Interviewer: The target is a P27 family phage terminase small subunit: MTESTNPKPPAGLSKRAQALWSATVSTVSLAAAELELLRHACVALDRCDEAAEVLARDGVVVTDRYGSPKQHPAADVEARNKALFARLVAQLGIEAPSSPKRVRRPASGPLAVDVPPRPAGVTAEPRERIRLA

The starting binder is a nanobody, numbered sequentially along its chain: QVQLQESGGGLVQPGGSLRLSCSASGSDVDDLSMGWYRQALGKQRELVANIFRSGRTLYIDSVKGRFTISRDNAKNMVYLQMNSLKPEDTAVYFCNAVEFPATGFGPTGNYWGQGTQVTVSS

Modelled complex:
Amino acid sequence: MTESTNPKPPAGLSKRAQALWSATVSTVSLAAAELELLRHACVALDRCDEAAEVLARDGVVVTDRYGSPKQHPAADVEARNKALFARLVAQLGIEAPSSPKRVRRPASGPLAVDVPPRPAGVTAEPRERIRLA
Amino acid sequence: QVQLQESGGGLVQPGGSLRLSCSASGSDVDDLSMGWYRQALGKQRELVANIFRSGRTLYIDSVKGRFTISRDNAKNMVYLQMNSLKPEDTAVYFCNAVEFPATGFGPTGNYWGQGTQVTVSS
């Protein structure tokens, strides 16, 4: 018998993306459609990292077959996956990694205690879905 | 802080095989994006193959179907199995590792081994 009833991470994710998956499903009960969004967010995180590595090696400008400079295709991959990741994280109601610091999952297993990011001007409501426990 | 050590280079006849090994210390290999580059005499260093943290692999066209990059997390090793070797594959082969932060985007470290010579002589 497994120690967890939570859905397992999809195959083909980095440890970083698996940690995001596991932390999310251990603190929030997600419907099937939301699990699919989470899968896409995890994949987007990895694609973004992989594109960044390609750009670091090759530079952001490459030469086309006519010898003219053009943007490296990985720049588009990186930008689209950063944006996709941010949208999916927001749609799922979990904190984006590039947000102001502070609210870290204190440990990947235990509940992340919701720390209000700002007091004034914030509706208190949305946290039920996103604040995880 | 990551240290890389290559081995497995040598002299081989065309059509032969070699397996390059890269041992890593200072980090787990599945936390790194790791790959093999090569530099032929008088040429720029070029990517040969990479294995990303996710396990996805990337190869340049001239080695697809002949070379296989793989990772053994238990031994903390990355390998390049090189089959059907050609004289054009002669080069110094370097192991490379790219480190990423726990949070945020973009690489934080880029590490190289000392290189191992592969010579394919007809």

Where does it sit?

Designer: On a mostly helical surface, where the target's acidic D49, E50 and E53 are joined by basic K15, R16 and R57. All structures and binding outcomes here are computed predictions, with nothing measured.

Interviewer: Binder D28 forms a salt bridge with target K15, and binder T103 grazes target R16. Does D28L/T103R give better predicted affinity than the starting baseline?

Designer: No, far poorer. The mutant has no reliable pose. Leucine cannot pair with lysine's charge, which may matter, but either substitution could be responsible.

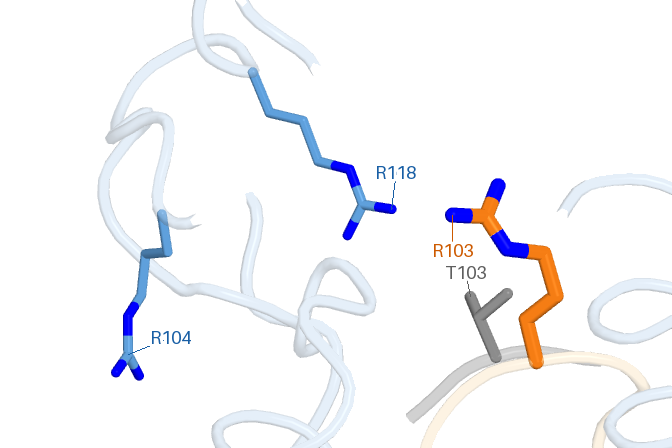
T103R near target R104 and R118, with the old side chain gray, the new one orange and target residues blue. Here and below, any dashes link polar atoms that lie close in one sampled model; the text follows the consensus of the predictions, so the two can differ.

Interviewer: Binder D31 also pairs with target K15, while binder F105 rests against target L45, C48 and K82. Suppose D31N/F105M were introduced. What is predicted?

Designer: Binding would probably weaken greatly, and the placement becomes uncertain. Losing a charge, an aromatic ring or both could explain it.

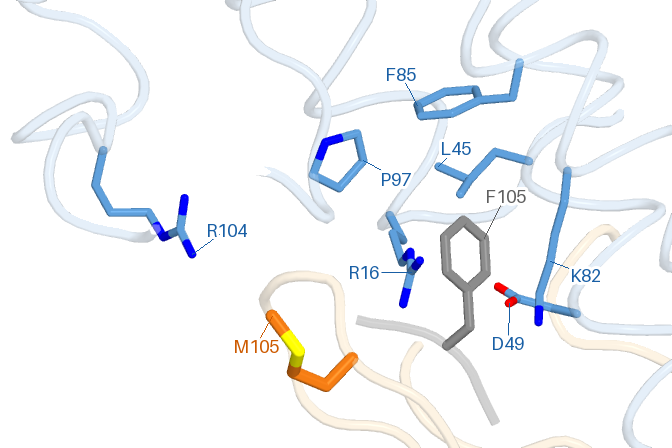
F105M overlaid on the earlier pose, near target L45, D49, K82 and F85.

Interviewer: Binder D30 pairs with target K15 too, and binder F52 lies against target E50 and E53. Does D30G/F52P reduce predicted binding?

Designer: Yes, sharply, leaving no dependable pose. Glycine gives up the charge, while proline removes the aromatic surface and may distort CDR2.

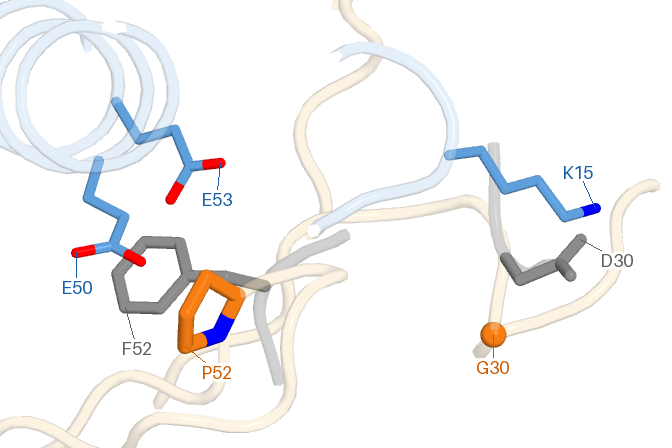
F52P and D30G with target K15, E50 and E53.

Interviewer: D31N/F105Y again changes a partner of target K15 and the ring beside target C48. Is this mutant predicted to outperform the baseline?

Designer: No, it underperforms, with an uncertain pose. The drop is smaller than with D31N/F105M, suggesting that tyrosine replaces phenylalanine better than methionine does. The cost of D31N alone is unknown.

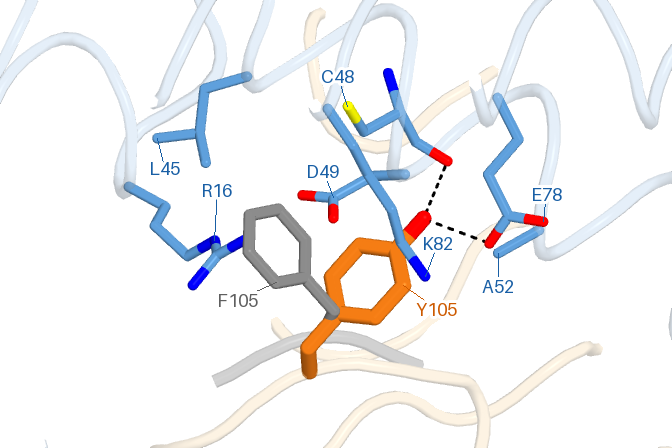
F105Y among target L45, C48, A52, E78 and K82.

Interviewer: Binder M34 has no consistent contact with the target. Does M34V give better predicted affinity?

Designer: No, about equal. Valine makes no consistent contact either, and the starting design remains the baseline.

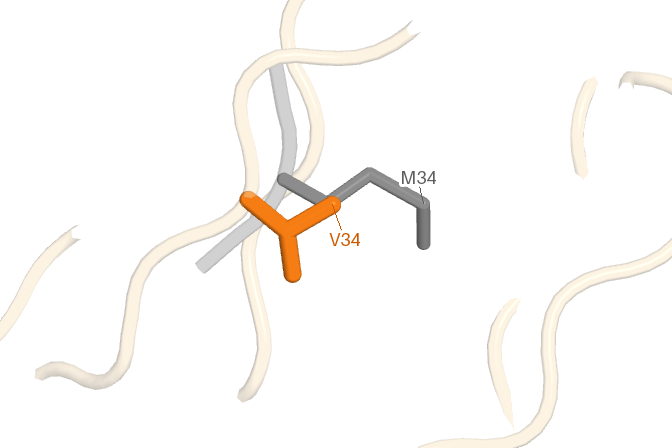
M34V, with no target residue close enough to draw.

Interviewer: Binder N50 hydrogen-bonds to target R57, and binder T103 brushes target R16. What would N50I/T103F do to modelled binding?

Designer: It would likely improve, so this becomes the baseline. Binder I50 packs against target R57, binder F103 just reaches target S98, and binder S54 leaves target L13. Isoleucine may suit the hydrocarbon stretch of arginine, though neither substitution can be credited alone.

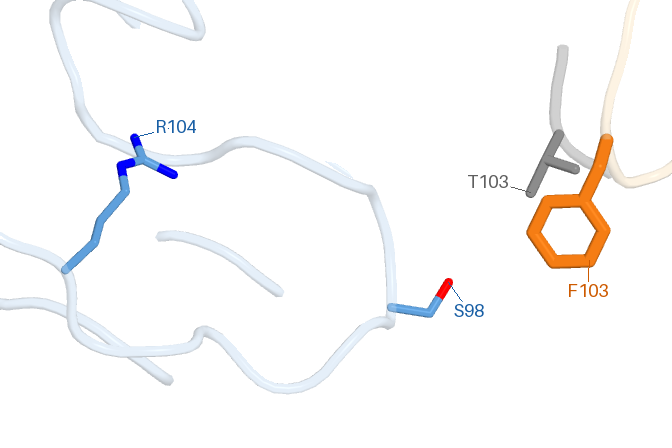
T103F with target S98 and R104.

Interviewer: Binder I50 now touches target R57, and binder R53 forms a salt bridge with target D49. Does I50V/R53V reduce predicted binding?

Designer: Yes, severely, and no trustworthy pose emerges. Both side chains shorten, and removing a positive charge facing the acidic patch is a plausible cost.

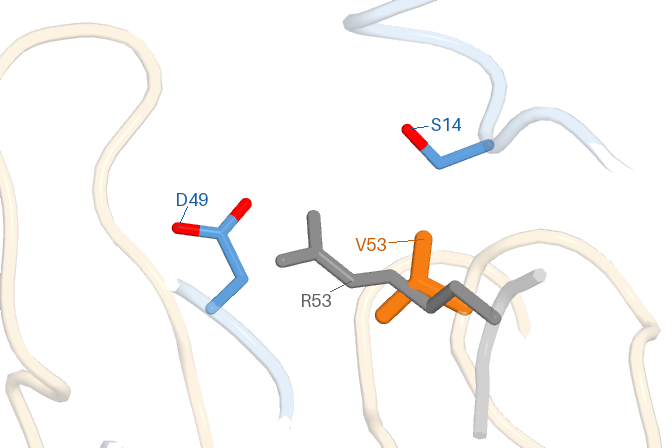
R53V with target S14 and D49.

Interviewer: Binder N96 hydrogen-bonds to target R57. Is N96P expected to outperform the baseline?

Designer: No, it underperforms. Proline packs against target R57 without that bond. Binder S33 gains contacts, but binder Y37 moves its hydrogen bond from target R57 to D58, and binder D28 and D31 lose their salt bridges to target K15. Proline at the base of CDR3 may alter how the whole nanobody sits.

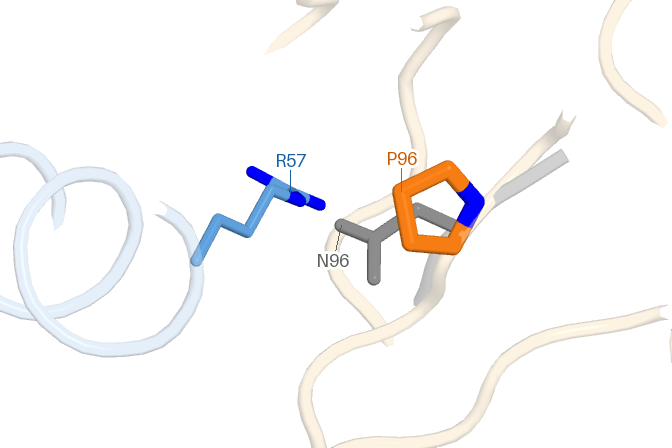
N96P beside target R57, with the old binder overlaid on the new pose.

Interviewer: Binder M34 still lacks a steady contact in the N50I/T103F baseline. Does M34V give better predicted affinity here?

Designer: Yes, far better, and it is carried forward. Valine only skims target R57, but its neighbour S33 now packs against target E53 and hydrogen-bonds to target R57 through both side chain and backbone. Binder Y37 loses its hydrogen bond to target R57, and binder R53 its bridge to target D49. The benefit seems indirect, perhaps a repositioning of CDR1. Since M34V is neutral in the starting design, it apparently depends on N50I, T103F or both.

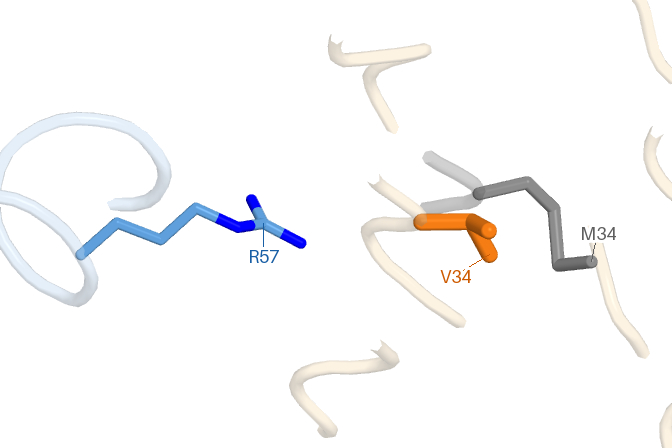
M34V beside target R57.

Interviewer: Binder I50 contacts target R57, while binder F52 covers target E50, E53 and V54. Suppose I50N/F52L were introduced. What happens to predicted binding?

Designer: It would probably weaken a great deal. Asparagine restores its hydrogen bond to target R57, and other polar contacts return. However, leucine misses target V54, and binder S54 and R56 stop packing against target D46 and R47, respectively. Broad CDR2 packing may matter more than the recovered bonds.

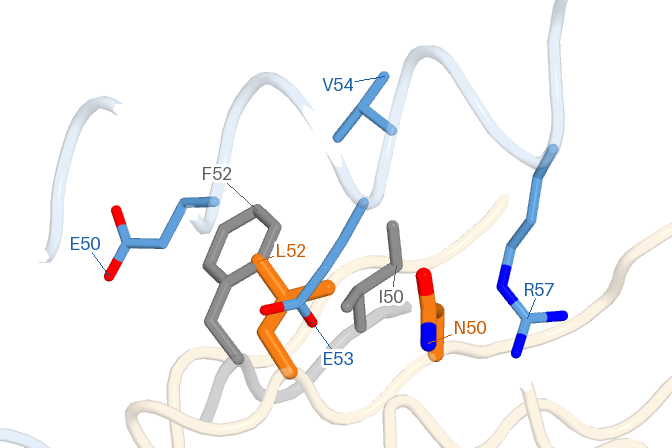
F52L and I50N with target E50, E53, V54 and R57.

Interviewer: Binder R56 pairs with target E50 and lies against target R47, while binder P101 has no regular partner. Does R56G/P101M reduce predicted binding?

Designer: No, it holds, and the baseline stays. Glycine loses those contacts and methionine grazes target R16, while binder R53 regains its bridge to target D49 and binder F105 meets target L45. Relieving repulsion from target R47 may help offset the lost salt bridge.

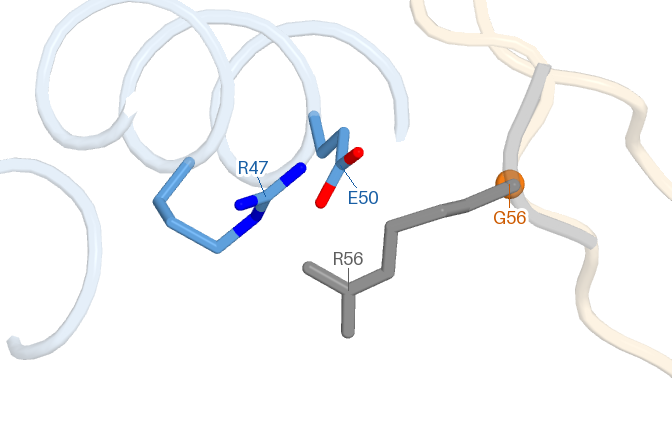
R56G with target R47 and E50.

Interviewer: Binder S33 hydrogen-bonds to target E53 and R57. Does the S33D mutant outperform the baseline in the predictions?

Designer: No, it falls far short and cannot be placed confidently. A small, neutral hydroxyl can serve both an acid and a base, whereas aspartate probably repels target E53.

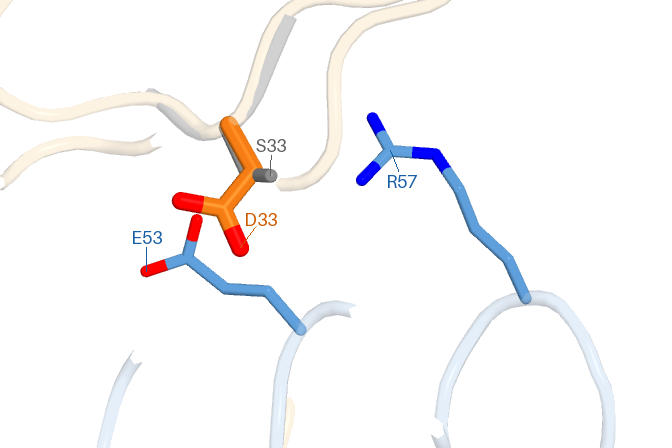
S33D overlaid on the earlier pose, with target E53 and R57.

Interviewer: Binder G35 lightly touches target R57. Binder R53 packs against target D49 and forms a salt bridge with target E53. Does G35R/R53K give better computed affinity?

Designer: No, much poorer, without a credible pose. The new arginine may crowd and repel target R57, and lysine may not reproduce arginine's contacts despite keeping its charge.

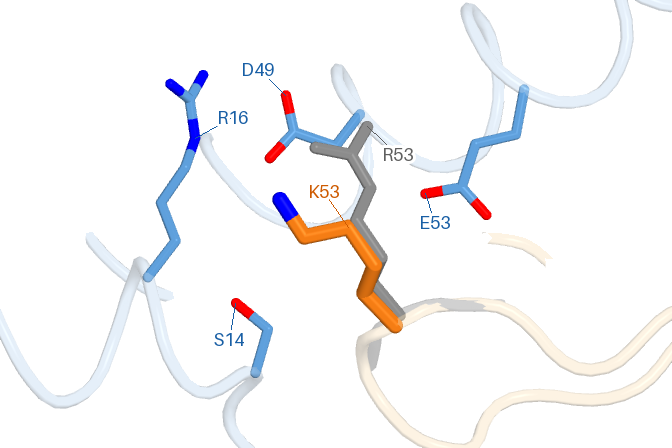
R53K overlaid on the earlier pose, with target R16, D49 and E53.

Interviewer: Binder V98 sits against target R57, and binder G106 has no lasting contact. What would V98L/G106R do to predicted binding?

Designer: It would likely improve, and both substitutions join the baseline. Leucine still packs against target R57, while the arginine finds no steady partner. Binder R53 recovers its bridge to target D49, and binder F105 gains target A52. A longer side chain may adjust the fit, but the contacts don't reveal which substitution helps.

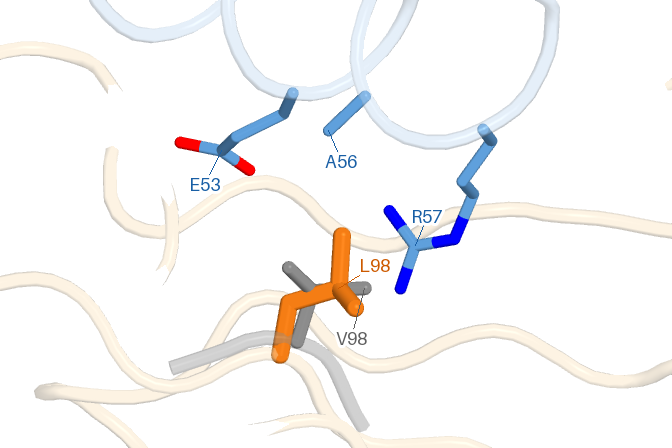
V98L with target E53, A56 and R57.

Interviewer: Binder R53 now bridges target D49 and E53, and binder F105 contacts target C48, A52 and K82. Does R53H/F105Y reduce predicted binding?

Designer: Yes, greatly, and the pose shifts. Histidine offers only a hydrogen bond to target E53, tyrosine keeps only target A52, and binder D30 stops packing against target K15. Histidine is shorter and mostly neutral, and tyrosine's hydroxyl may fit poorly, so both could contribute.

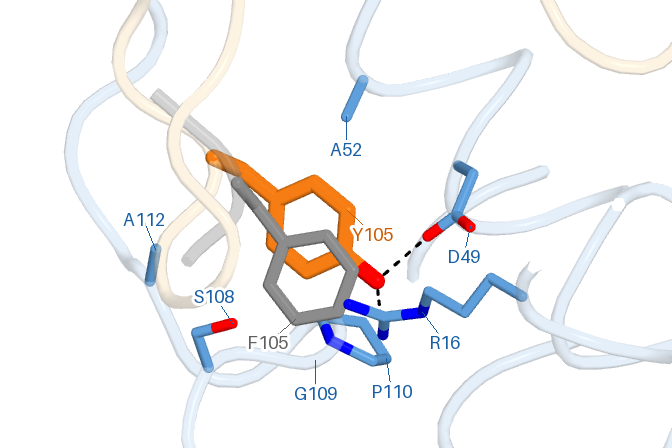
F105Y near target R16, D49 and A52, with the old binder overlaid on the new pose.

Interviewer: Which design comes out best overall?

Designer: M34V/N50I/V98L/T103F/G106R, which has a confidently modelled interface and is predicted to bind far better than the start: QVQLQESGGGLVQPGGSLRLSCSASGSDVDDLSVGWYRQALGKQRELVAIIFRSGRTLYIDSVKGRFTISRDNAKNMVYLQMNSLKPEDTAVYFCNALEFPAFGFRPTGNYWGQGTQVTVSS

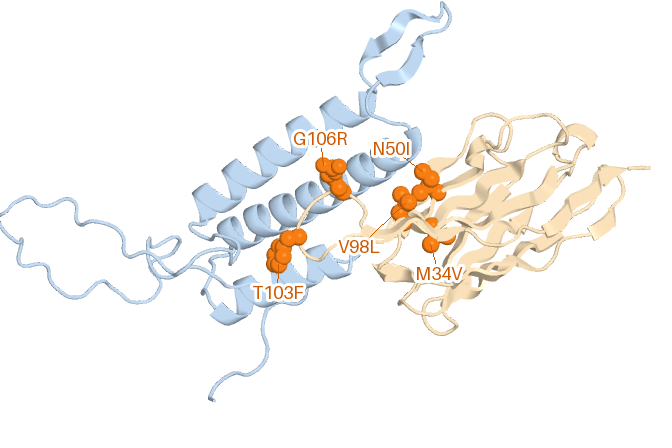
The final complex, with the target pale blue, the binder pale orange and the changed side chains as orange spheres.

Interviewer: What does this target want from a binder?

Designer: The predictions favor matched charges: binder D28, D30 and D31 around target K15, and binder R53 spanning target D49 and E53. They favor phenylalanine at binder 52, over target E50, E53 and V54, and at binder 105, against target C48, A52 and K82. The evidence for all of these comes from double mutants, so their individual importance is inferred. Binder R56 appears dispensable, at least alongside P101M.

Around target R57, the favored binder combines hydrogen bonds from S33 and N96 with aliphatic packing from I50 and L98. Valine at binder 34 helps once N50I/T103F is present, so a neutral substitution can be worth revisiting.

In the binder, the predictions disfavor aspartate at 33 and proline at 96, as well as combinations that remove the CDR1 acids, replace either interface phenylalanine at 52 or 105, or exchange R53, even for lysine.